A binder for this site on a DUF5675 domain-containing protein faces a mixed chemical problem. Greasy side chains, charged groups and polar backbone lie close together across strands and loops, and covering the greasy parts risks stripping water from polar groups without giving them a new partner.

The target sequence is: MELVLDRNPTVNECTIGGLFVDGVFECFTLEDAIRETKIAGRTAIPPGRYRITLENSPRFGPDTITINGVPGFTGVRMHAGNDIDDTEGCPLVGAQVVGQRIVGGTSRPALHALKTKVIGAIRSRGESCWITVNNPD

The starting binder, a nanobody, is: QVKLQESGGGLVQPGGSLRLSCASSVPISSLIIMGWYRQAPGKQRELVAGIFGKGFTQYADSVKGRFTISRDDAKNTVFLQMNSLTTEDTAVYYCNARQLRRRQVEKYWGQGTQVTVSS

Structure prediction before any mutation:
Amino acid sequence: MELVLDRNPTVNECTIGGLFVDGVFECFTLEDAIRETKIAGRTAIPPGRYRITLENSPRFGPDTITINGVPGFTGVRMHAGNDIDDTEGCPLVGAQVVGQRIVGGTSRPALHALKTKVIGAIRSRGESCWITVNNPD
Amino acid sequence: QVKLQESGGGLVQPGGSLRLSCASSVPISSLIIMGWYRQAPGKQRELVAGIFGKGFTQYADSVKGRFTISRDDAKNTVFLQMNSLTTEDTAVYYCNARQLRRRQVEKYWGQGTQVTVSS
Repeated sequence: MELVLDRNPTVNECTIGGLFVDGVFECFTLEDAIRETKIAGRTAIPPGRYRITLENSPRFGPDTITINGVPGFTGVRMHAGNDIDDTEGCPLVGAQVVGQRIVGGTSRPALHALKTKVIGAIRSRGESCWITVNNPD
Repeated sequence: QVKLQESGGGLVQPGGSLRLSCASSVPISSLIIMGWYRQAPGKQRELVAGIFGKGFTQYADSVKGRFTISRDDAKNTVFLQMNSLTTEDTAVYYCNARQLRRRQVEKYWGQGTQVTVSS
């Protein structure tokens, strides 16, 4: 399974993107600012291709979508939230975006739909799952 | 190559409306994202509205409730309906499209259409 995260330019410390699963649009993403020099808790992960695993998280529970091998980051997870105050460098997911914010009530359904697909690929079909993160330019 | 052609710009009074069109040289069903950006004099280009797939839309806070993005697959066209226009909406409006090729996103731009909101 191939995930692609296509970022728009950072605006007001917030980066909105589109997430695609095997070439099909899945949901929006919301991340912290794209930076050349990391500011802890306020920086989007670097562009690259990373392996996805399903990990048990004390905070987010079983089958948490985890992005691995990210230079300078540990514990990068895709989870629910609505704005940059809800993330410390992790991509948030949502079905609708207005301005620099995921529309309330759309984040958890989008995460559930994404998790269902990733769980199906990894647990049921024994596939590897990867995410490619693309910067706007 | 995807070619994009904007139309519908012009001069309008404050409080007025315009409808921008972006015609695509390829079926818009083959594009992952289409959207509208704008650039005012002395400012950076900013996202105005995006449409992804069938029902995923994105709007800048400054246009929410006034602008509506839509698509017509039969006409191969994306529209921007702009209502309650103010002088702050004066800019060149650019159509953008994105095509996913394996793991790479290819981006295409139109030439732009001028929108001027003035008394």

Residues are numbered sequentially along each chain, not by an antibody scheme. All structures and outcomes here come from computation, not experiment. Each trial is compared with the parent sequence, meaning the best design so far.

Q: As a quick check on the binder replacement R102N, is it a gain, a loss or a wash?

A: A predicted wash, so the parent sequence stays. Arg102 in CDR3 only grazes the target's Val4, and asparagine makes no lasting contact. There seems to be little here to lose.

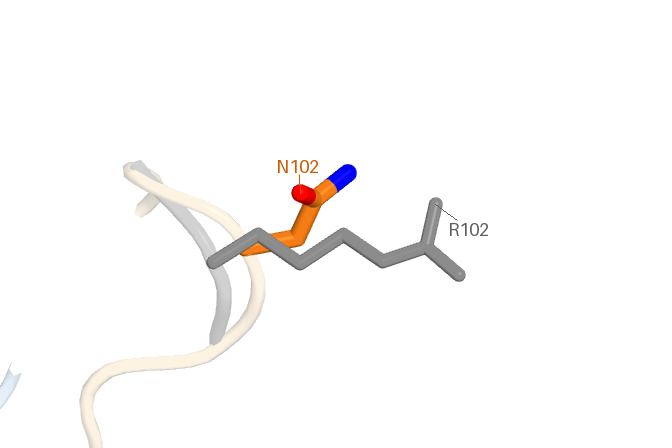
R102N has no target residue near enough to draw; close-ups show the old side chain in gray, the new in orange and target residues in blue. Here and below, any dashes link polar atoms that lie close in one sampled model; some don't hold up in repeat predictions, and the text doesn't count them.

Q: How would you describe the impact of F52Y on binding?

A: Positive, by prediction, and Tyr52 joins the parent sequence. This CDR2 residue still rests against the target's Phe25 and Phe28, and now also hydrogen-bonds to its Asn8. Tyrosine plausibly suits a place where an aromatic patch borders a polar group.

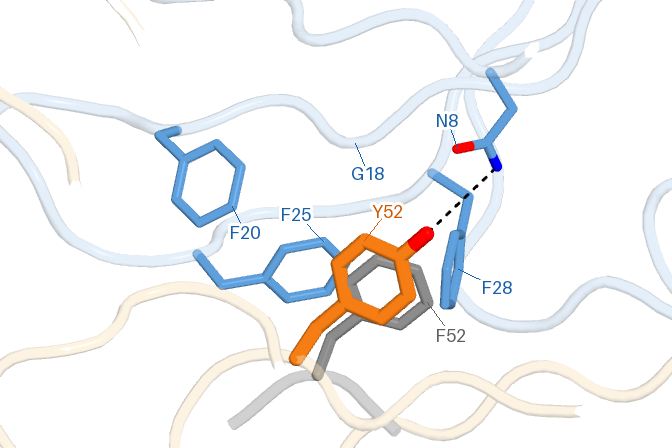
F52Y is shown with target residues Asn8, Gly18, Phe20, Phe25 and Phe28.

Q: Should we keep or toss Y52N?

A: Toss it; predicted binding worsens. Asparagine retains contact with the target's Phe25 but loses Phe28 and the bond to Asn8, while the binder's Ile33 comes off target Phe20. A small polar group apparently cannot span what the ring does.

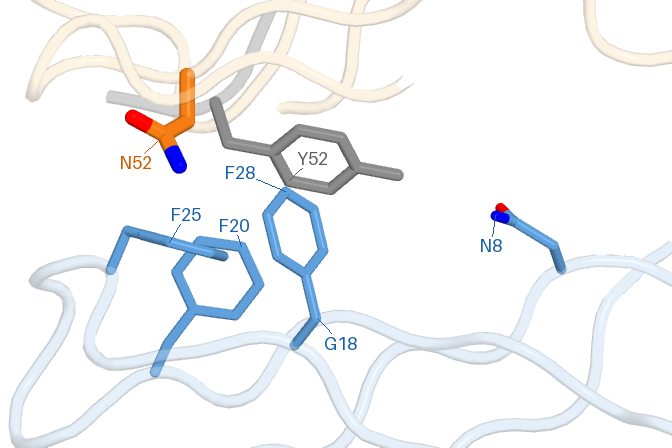
Y52N is shown with target residues Asn8, Phe20, Phe25 and Phe28.

Q: Does the R103G variant bind more tightly than the parent sequence?

A: No, modelled binding is weaker, and the replacement is dropped. Arg103 in CDR3 lies against the target's Thr132 and Arg49, despite the like charge, and makes a backbone hydrogen bond to Asn134. Glycine merely brushes Val4 and Asn134. Removing the side chain probably costs both packing and a steady loop.

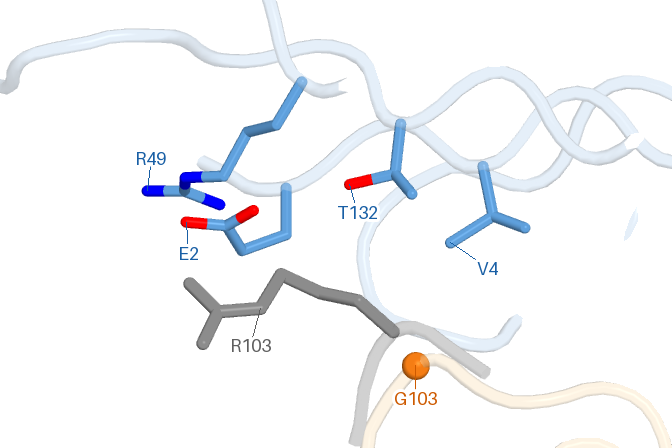
R103G is shown with target residues Glu2, Val4, Arg49 and Thr132.

Q: Is Q104L a gain, a loss or a wash?

A: A computed wash, so Gln104 remains. Neither side chain at this CDR3 position stays in contact with the target, so the extra hydrophobic surface presumably has nothing to cover.

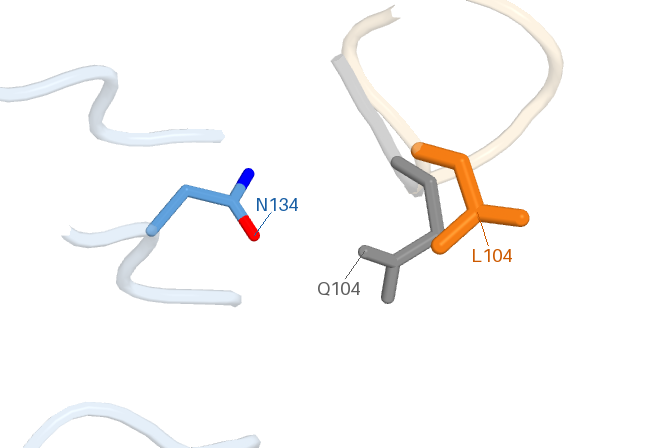
Q104L is shown with target residue Asn134.

Q: What is the impact of Y59S on binding?

A: Negative, in the prediction, so Tyr59 stays. This CDR2 residue makes a backbone-to-backbone hydrogen bond with the target's Gly99, which serine hardly reaches. The binder's Gln58 also leaves target Val97, although its Val105 gains contact with Asn134. A side chain may matter by holding its own backbone in position.

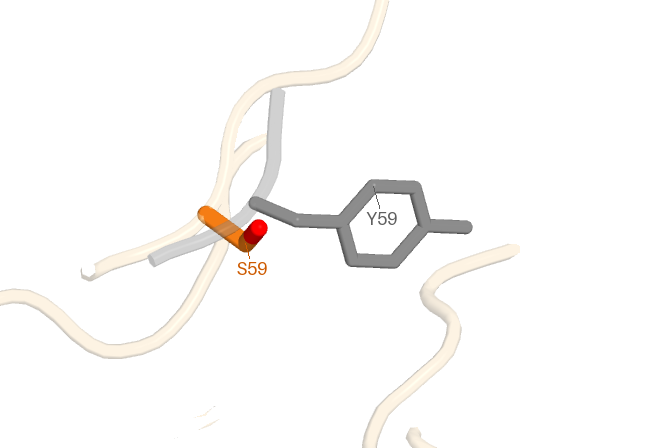
Y59S is shown with no target residue near enough to draw.

Q: For binding, is R98Y one to keep or toss?

A: Toss; predicted binding worsens greatly. Arg98 in CDR3 forms a salt bridge with the target's Asp6 and a hydrogen bond to Asn8. With tyrosine, no reliable binding arrangement emerges, so there are no new contacts to read. Losing the acid's positive partner is a likely cause.

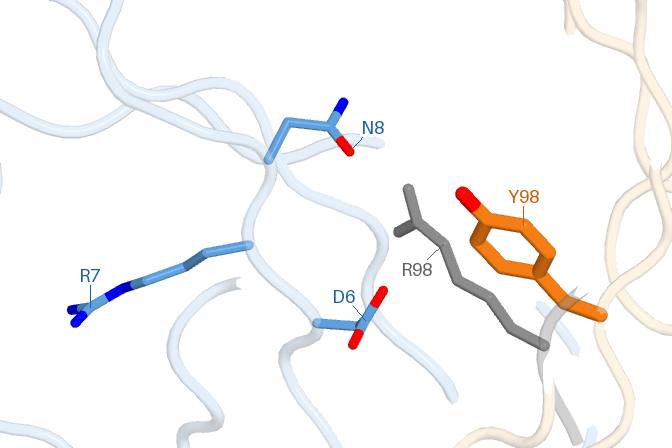
R98Y is shown with target residues Asp6, Arg7 and Asn8.

Q: Does K107I give tighter binding than the parent sequence?

A: No, binding is expected to weaken, and Lys107 is retained. This CDR3 lysine lies against the target's Asp137 and forms a salt bridge with it. Isoleucine scarcely touches that residue and has no charge to offer, which probably explains the loss.

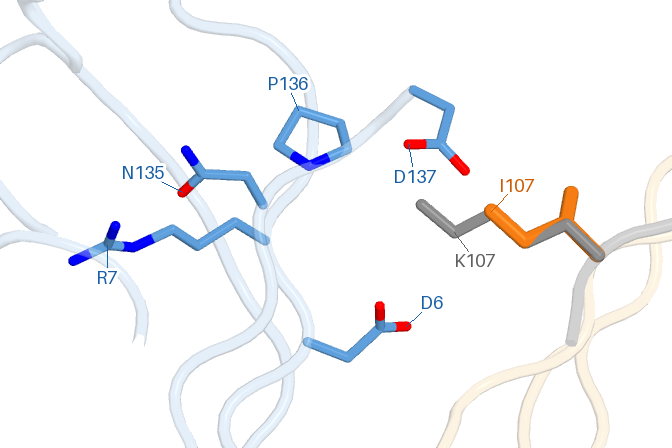
K107I is shown with target residues Asn135, Pro136 and Asp137.

Q: Does F56D come out as a gain, a loss or a wash?

A: A predicted gain, and Asp56 enters the parent sequence. Like phenylalanine, it sits in CDR2 against the target's Phe25 and Phe28. Elsewhere, binder Tyr52 gains contact with target Phe20 as Ile33 loses it, Val105 meets Asn134, and Lys107 hydrogen-bonds to the Pro136 backbone. An acid is no obvious partner for aromatic rings, so the benefit may come from the interface resettling.

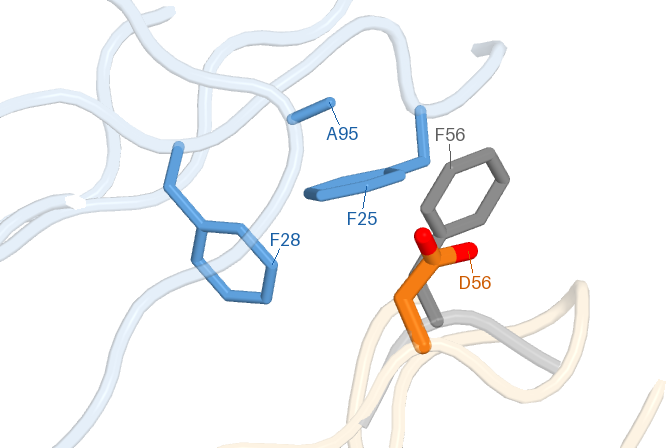
F56D is shown with target residues Phe25, Phe28 and Ala95.

Q: How would you describe the effect of the reversion Y52F?

A: Strongly negative, as modelled, so Tyr52 stays. In this parent sequence it covers the target's Gly18, Phe20, Phe25 and Phe28, whereas phenylalanine covers only the last two. Binder Ile33 regains Phe20, but Asp56 leaves Phe28, and the hydrogen bonds from Gln58 to Asn8 and Lys107 to Pro136 disappear. The hydroxyl seems to help seat the wider interface.

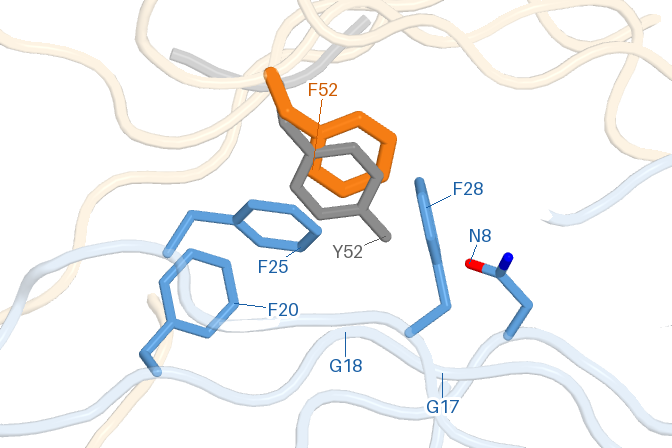
Y52F is shown with target residues Asn8, Gly18, Phe20, Phe25 and Phe28.

Q: Do we keep or toss G53N?

A: Keep it; predicted binding improves greatly, making this the new parent sequence. Gly53 in CDR2 has no lasting target contact, while asparagine hydrogen-bonds to the backbone of the target's Gly23 and Phe25. Binder Ile33 also returns to Phe20, though Tyr52 leaves Gly18. An amide can both donate and accept hydrogen bonds, which likely suits this accessible backbone.

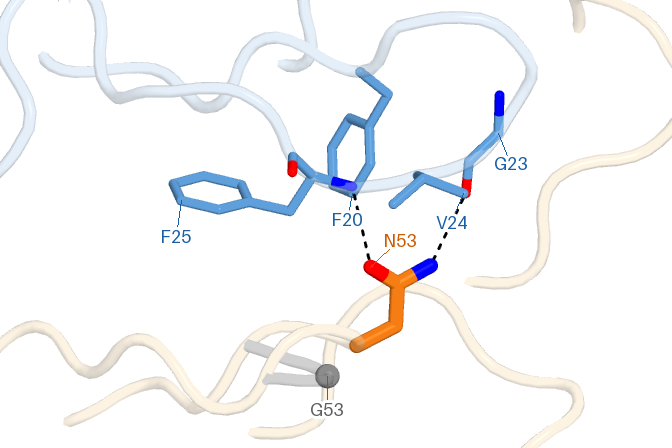
G53N is shown with target residues Phe20, Gly23, Val24 and Phe25.

Q: With I33F and Q58M together, does the binder hold more tightly than the parent sequence?

A: Yes, by computation, and both are carried forward. In CDR1, Ile33 rests on the target's Phe20, while Phe33 only skims Asp6. In CDR2, Met58 keeps Gln58's contact with Phe28 but gives up Val97 and a hydrogen bond to Asn8. Binder Tyr52 now bonds to Asn8, and framework residues Tyr37 and Leu47 settle against target Pro9 and Asn8, respectively. These indirect gains may explain the result, but neither replacement can be credited alone.

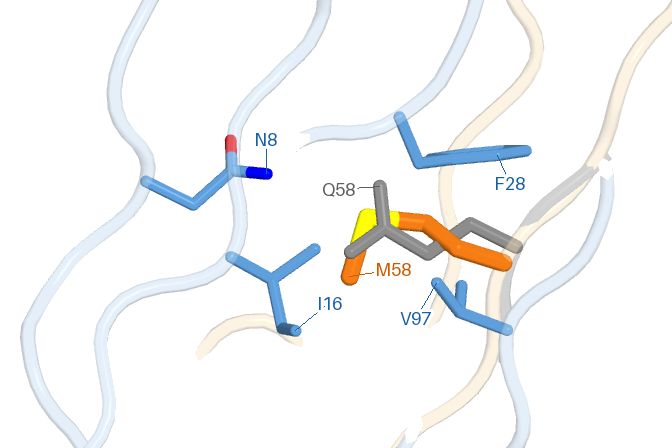
Q58M is shown with target residues Asn8, Ile16, Phe28 and Val97.

Q: Is the pair I32Y and Y52M a gain, a loss or a wash?

A: A large predicted loss, and both are discarded. In the parent sequence, Ile32 in CDR1 touches the target's Phe20, while Tyr52 bonds to Asn8 and covers Gly18 and the three phenylalanines. The variant has no dependable modelled placement. Losing Tyr52 is a plausible cause given the earlier trials, but Tyr32 could also contribute.

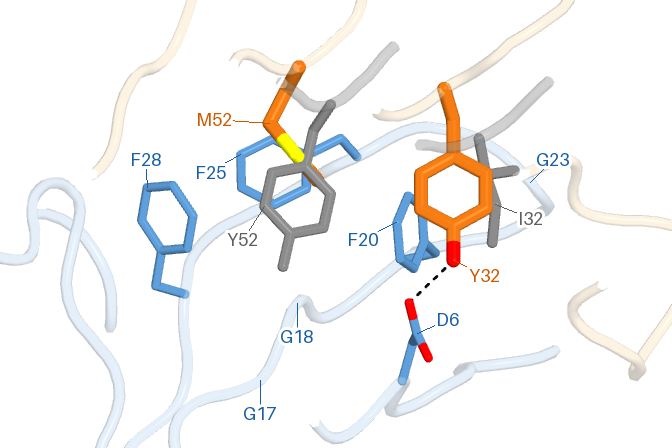
I32Y and Y52M are shown with target residues Gly18, Phe20, Phe25 and Phe28.

Q: What impact does R103K have on binding?

A: Negligible, in the prediction, so Arg103 stays. Lysine preserves the contacts with the target's Glu2, Arg49 and Thr132, the backbone bond to Asn134, and the like charge near Arg49. Alongside the glycine result, this suggests that a long side chain matters more than arginine's particular tip.

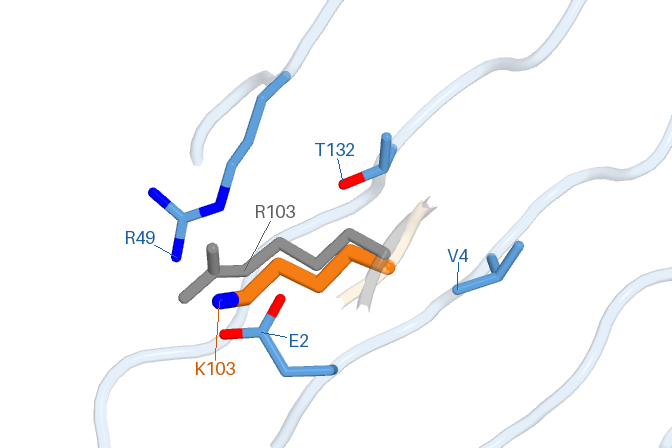
R103K is shown with target residues Glu2, Val4, Arg49 and Thr132.

Q: On the present parent sequence, should we keep or toss Q104L?

A: Either would do, as computed binding is about the same; Gln104 is left in place. Both side chains only graze the target's Asn134, so this position still appears peripheral.

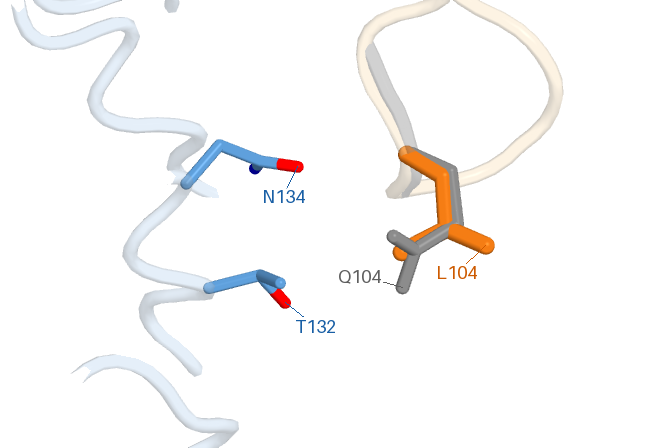
Q104L is shown with target residues Thr132 and Asn134.

Q: Does the V105I variant bind more tightly than the parent sequence?

A: No, predicted binding is essentially unchanged, and Val105 stays. Both CDR3 residues lie against the target's Asp6 and Asn134. Isoleucine also reaches Val4 but loses the backbone hydrogen bond to Asn134, and the two effects may cancel.

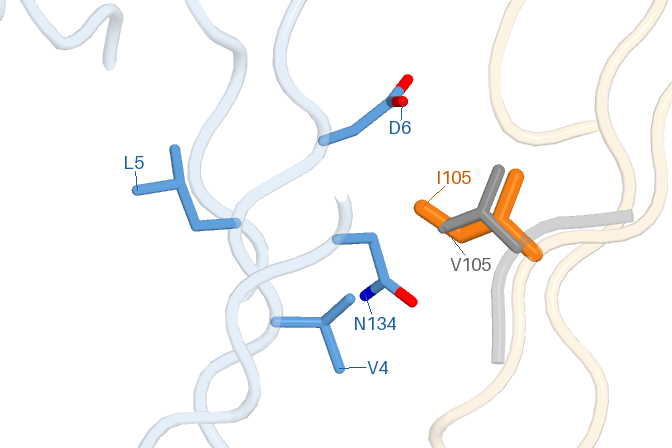
V105I is shown with target residues Val4, Asp6 and Asn134.

Q: Is Y52D a gain, a loss or a wash?

A: A large modelled loss, so Tyr52 is retained. Aspartate touches the target's Phe20 and Phe25 but loses Gly18, Phe28 and the bond to Asn8. Binder Arg103 and Val105 lose their backbone bonds to Asn134, although Asp61 gains one to the Gly99 backbone. A short, charged group probably covers this aromatic patch poorly.

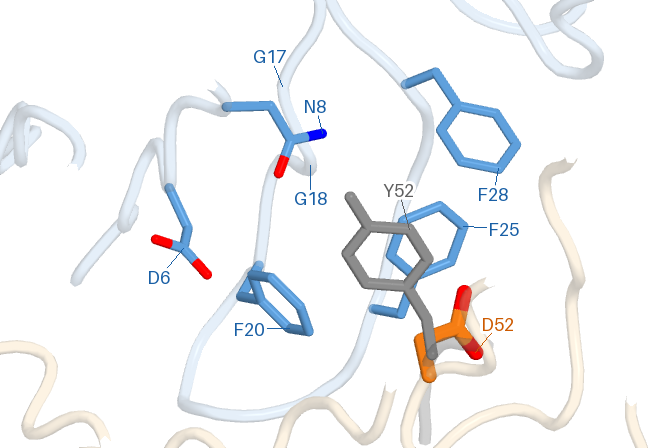
Y52D is shown with target residues Asn8, Gly18, Phe20, Phe25 and Phe28.

The best design carries I33F, F52Y, G53N, F56D and Q58M. It is predicted to bind far better than the starting nanobody, with a confidently modelled interface.

Its sequence is: QVKLQESGGGLVQPGGSLRLSCASSVPISSLIFMGWYRQAPGKQRELVAGIYNKGDTMYADSVKGRFTISRDDAKNTVFLQMNSLTTEDTAVYYCNARQLRRRQVEKYWGQGTQVTVSS

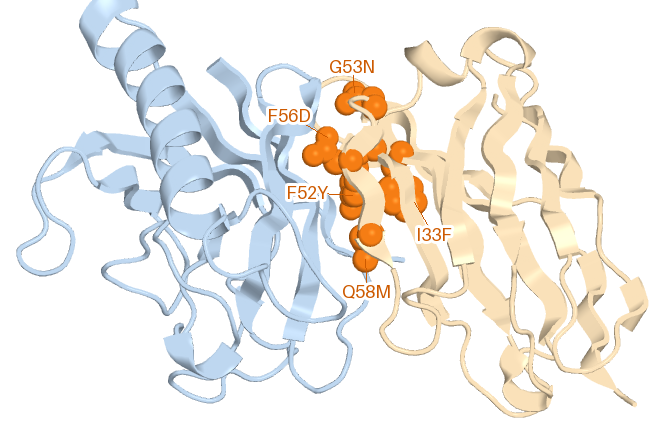
The final complex shows the target in pale blue, the binder in pale orange and the side chains that differ from the start as orange spheres.

For this target, the predictions favor aromatic coverage backed by well-placed polar partners. In CDR2, they favor tyrosine at binder position 52, spanning the target's Phe20, Phe25 and Phe28 and reaching Asn8, and asparagine at 53 to engage the Gly23 and Phe25 backbone. Aspartate is preferred to phenylalanine at 56, and Tyr59 appears to support the backbone bond to target Gly99. Phe33 and Met58 are supported only as a pair.

In CDR3, they favor Arg98 facing the target's Asp6, a long side chain such as arginine or lysine at 103, and Lys107 near the target's C-terminal residues. Positions 102, 104 and 105 tolerate the replacements tried without gaining from them. The predictions argue against removing the ring or hydroxyl at 52, shrinking 59 or 103 to a tiny residue, and trading the positive charges at 98 or 107 for uncharged bulk.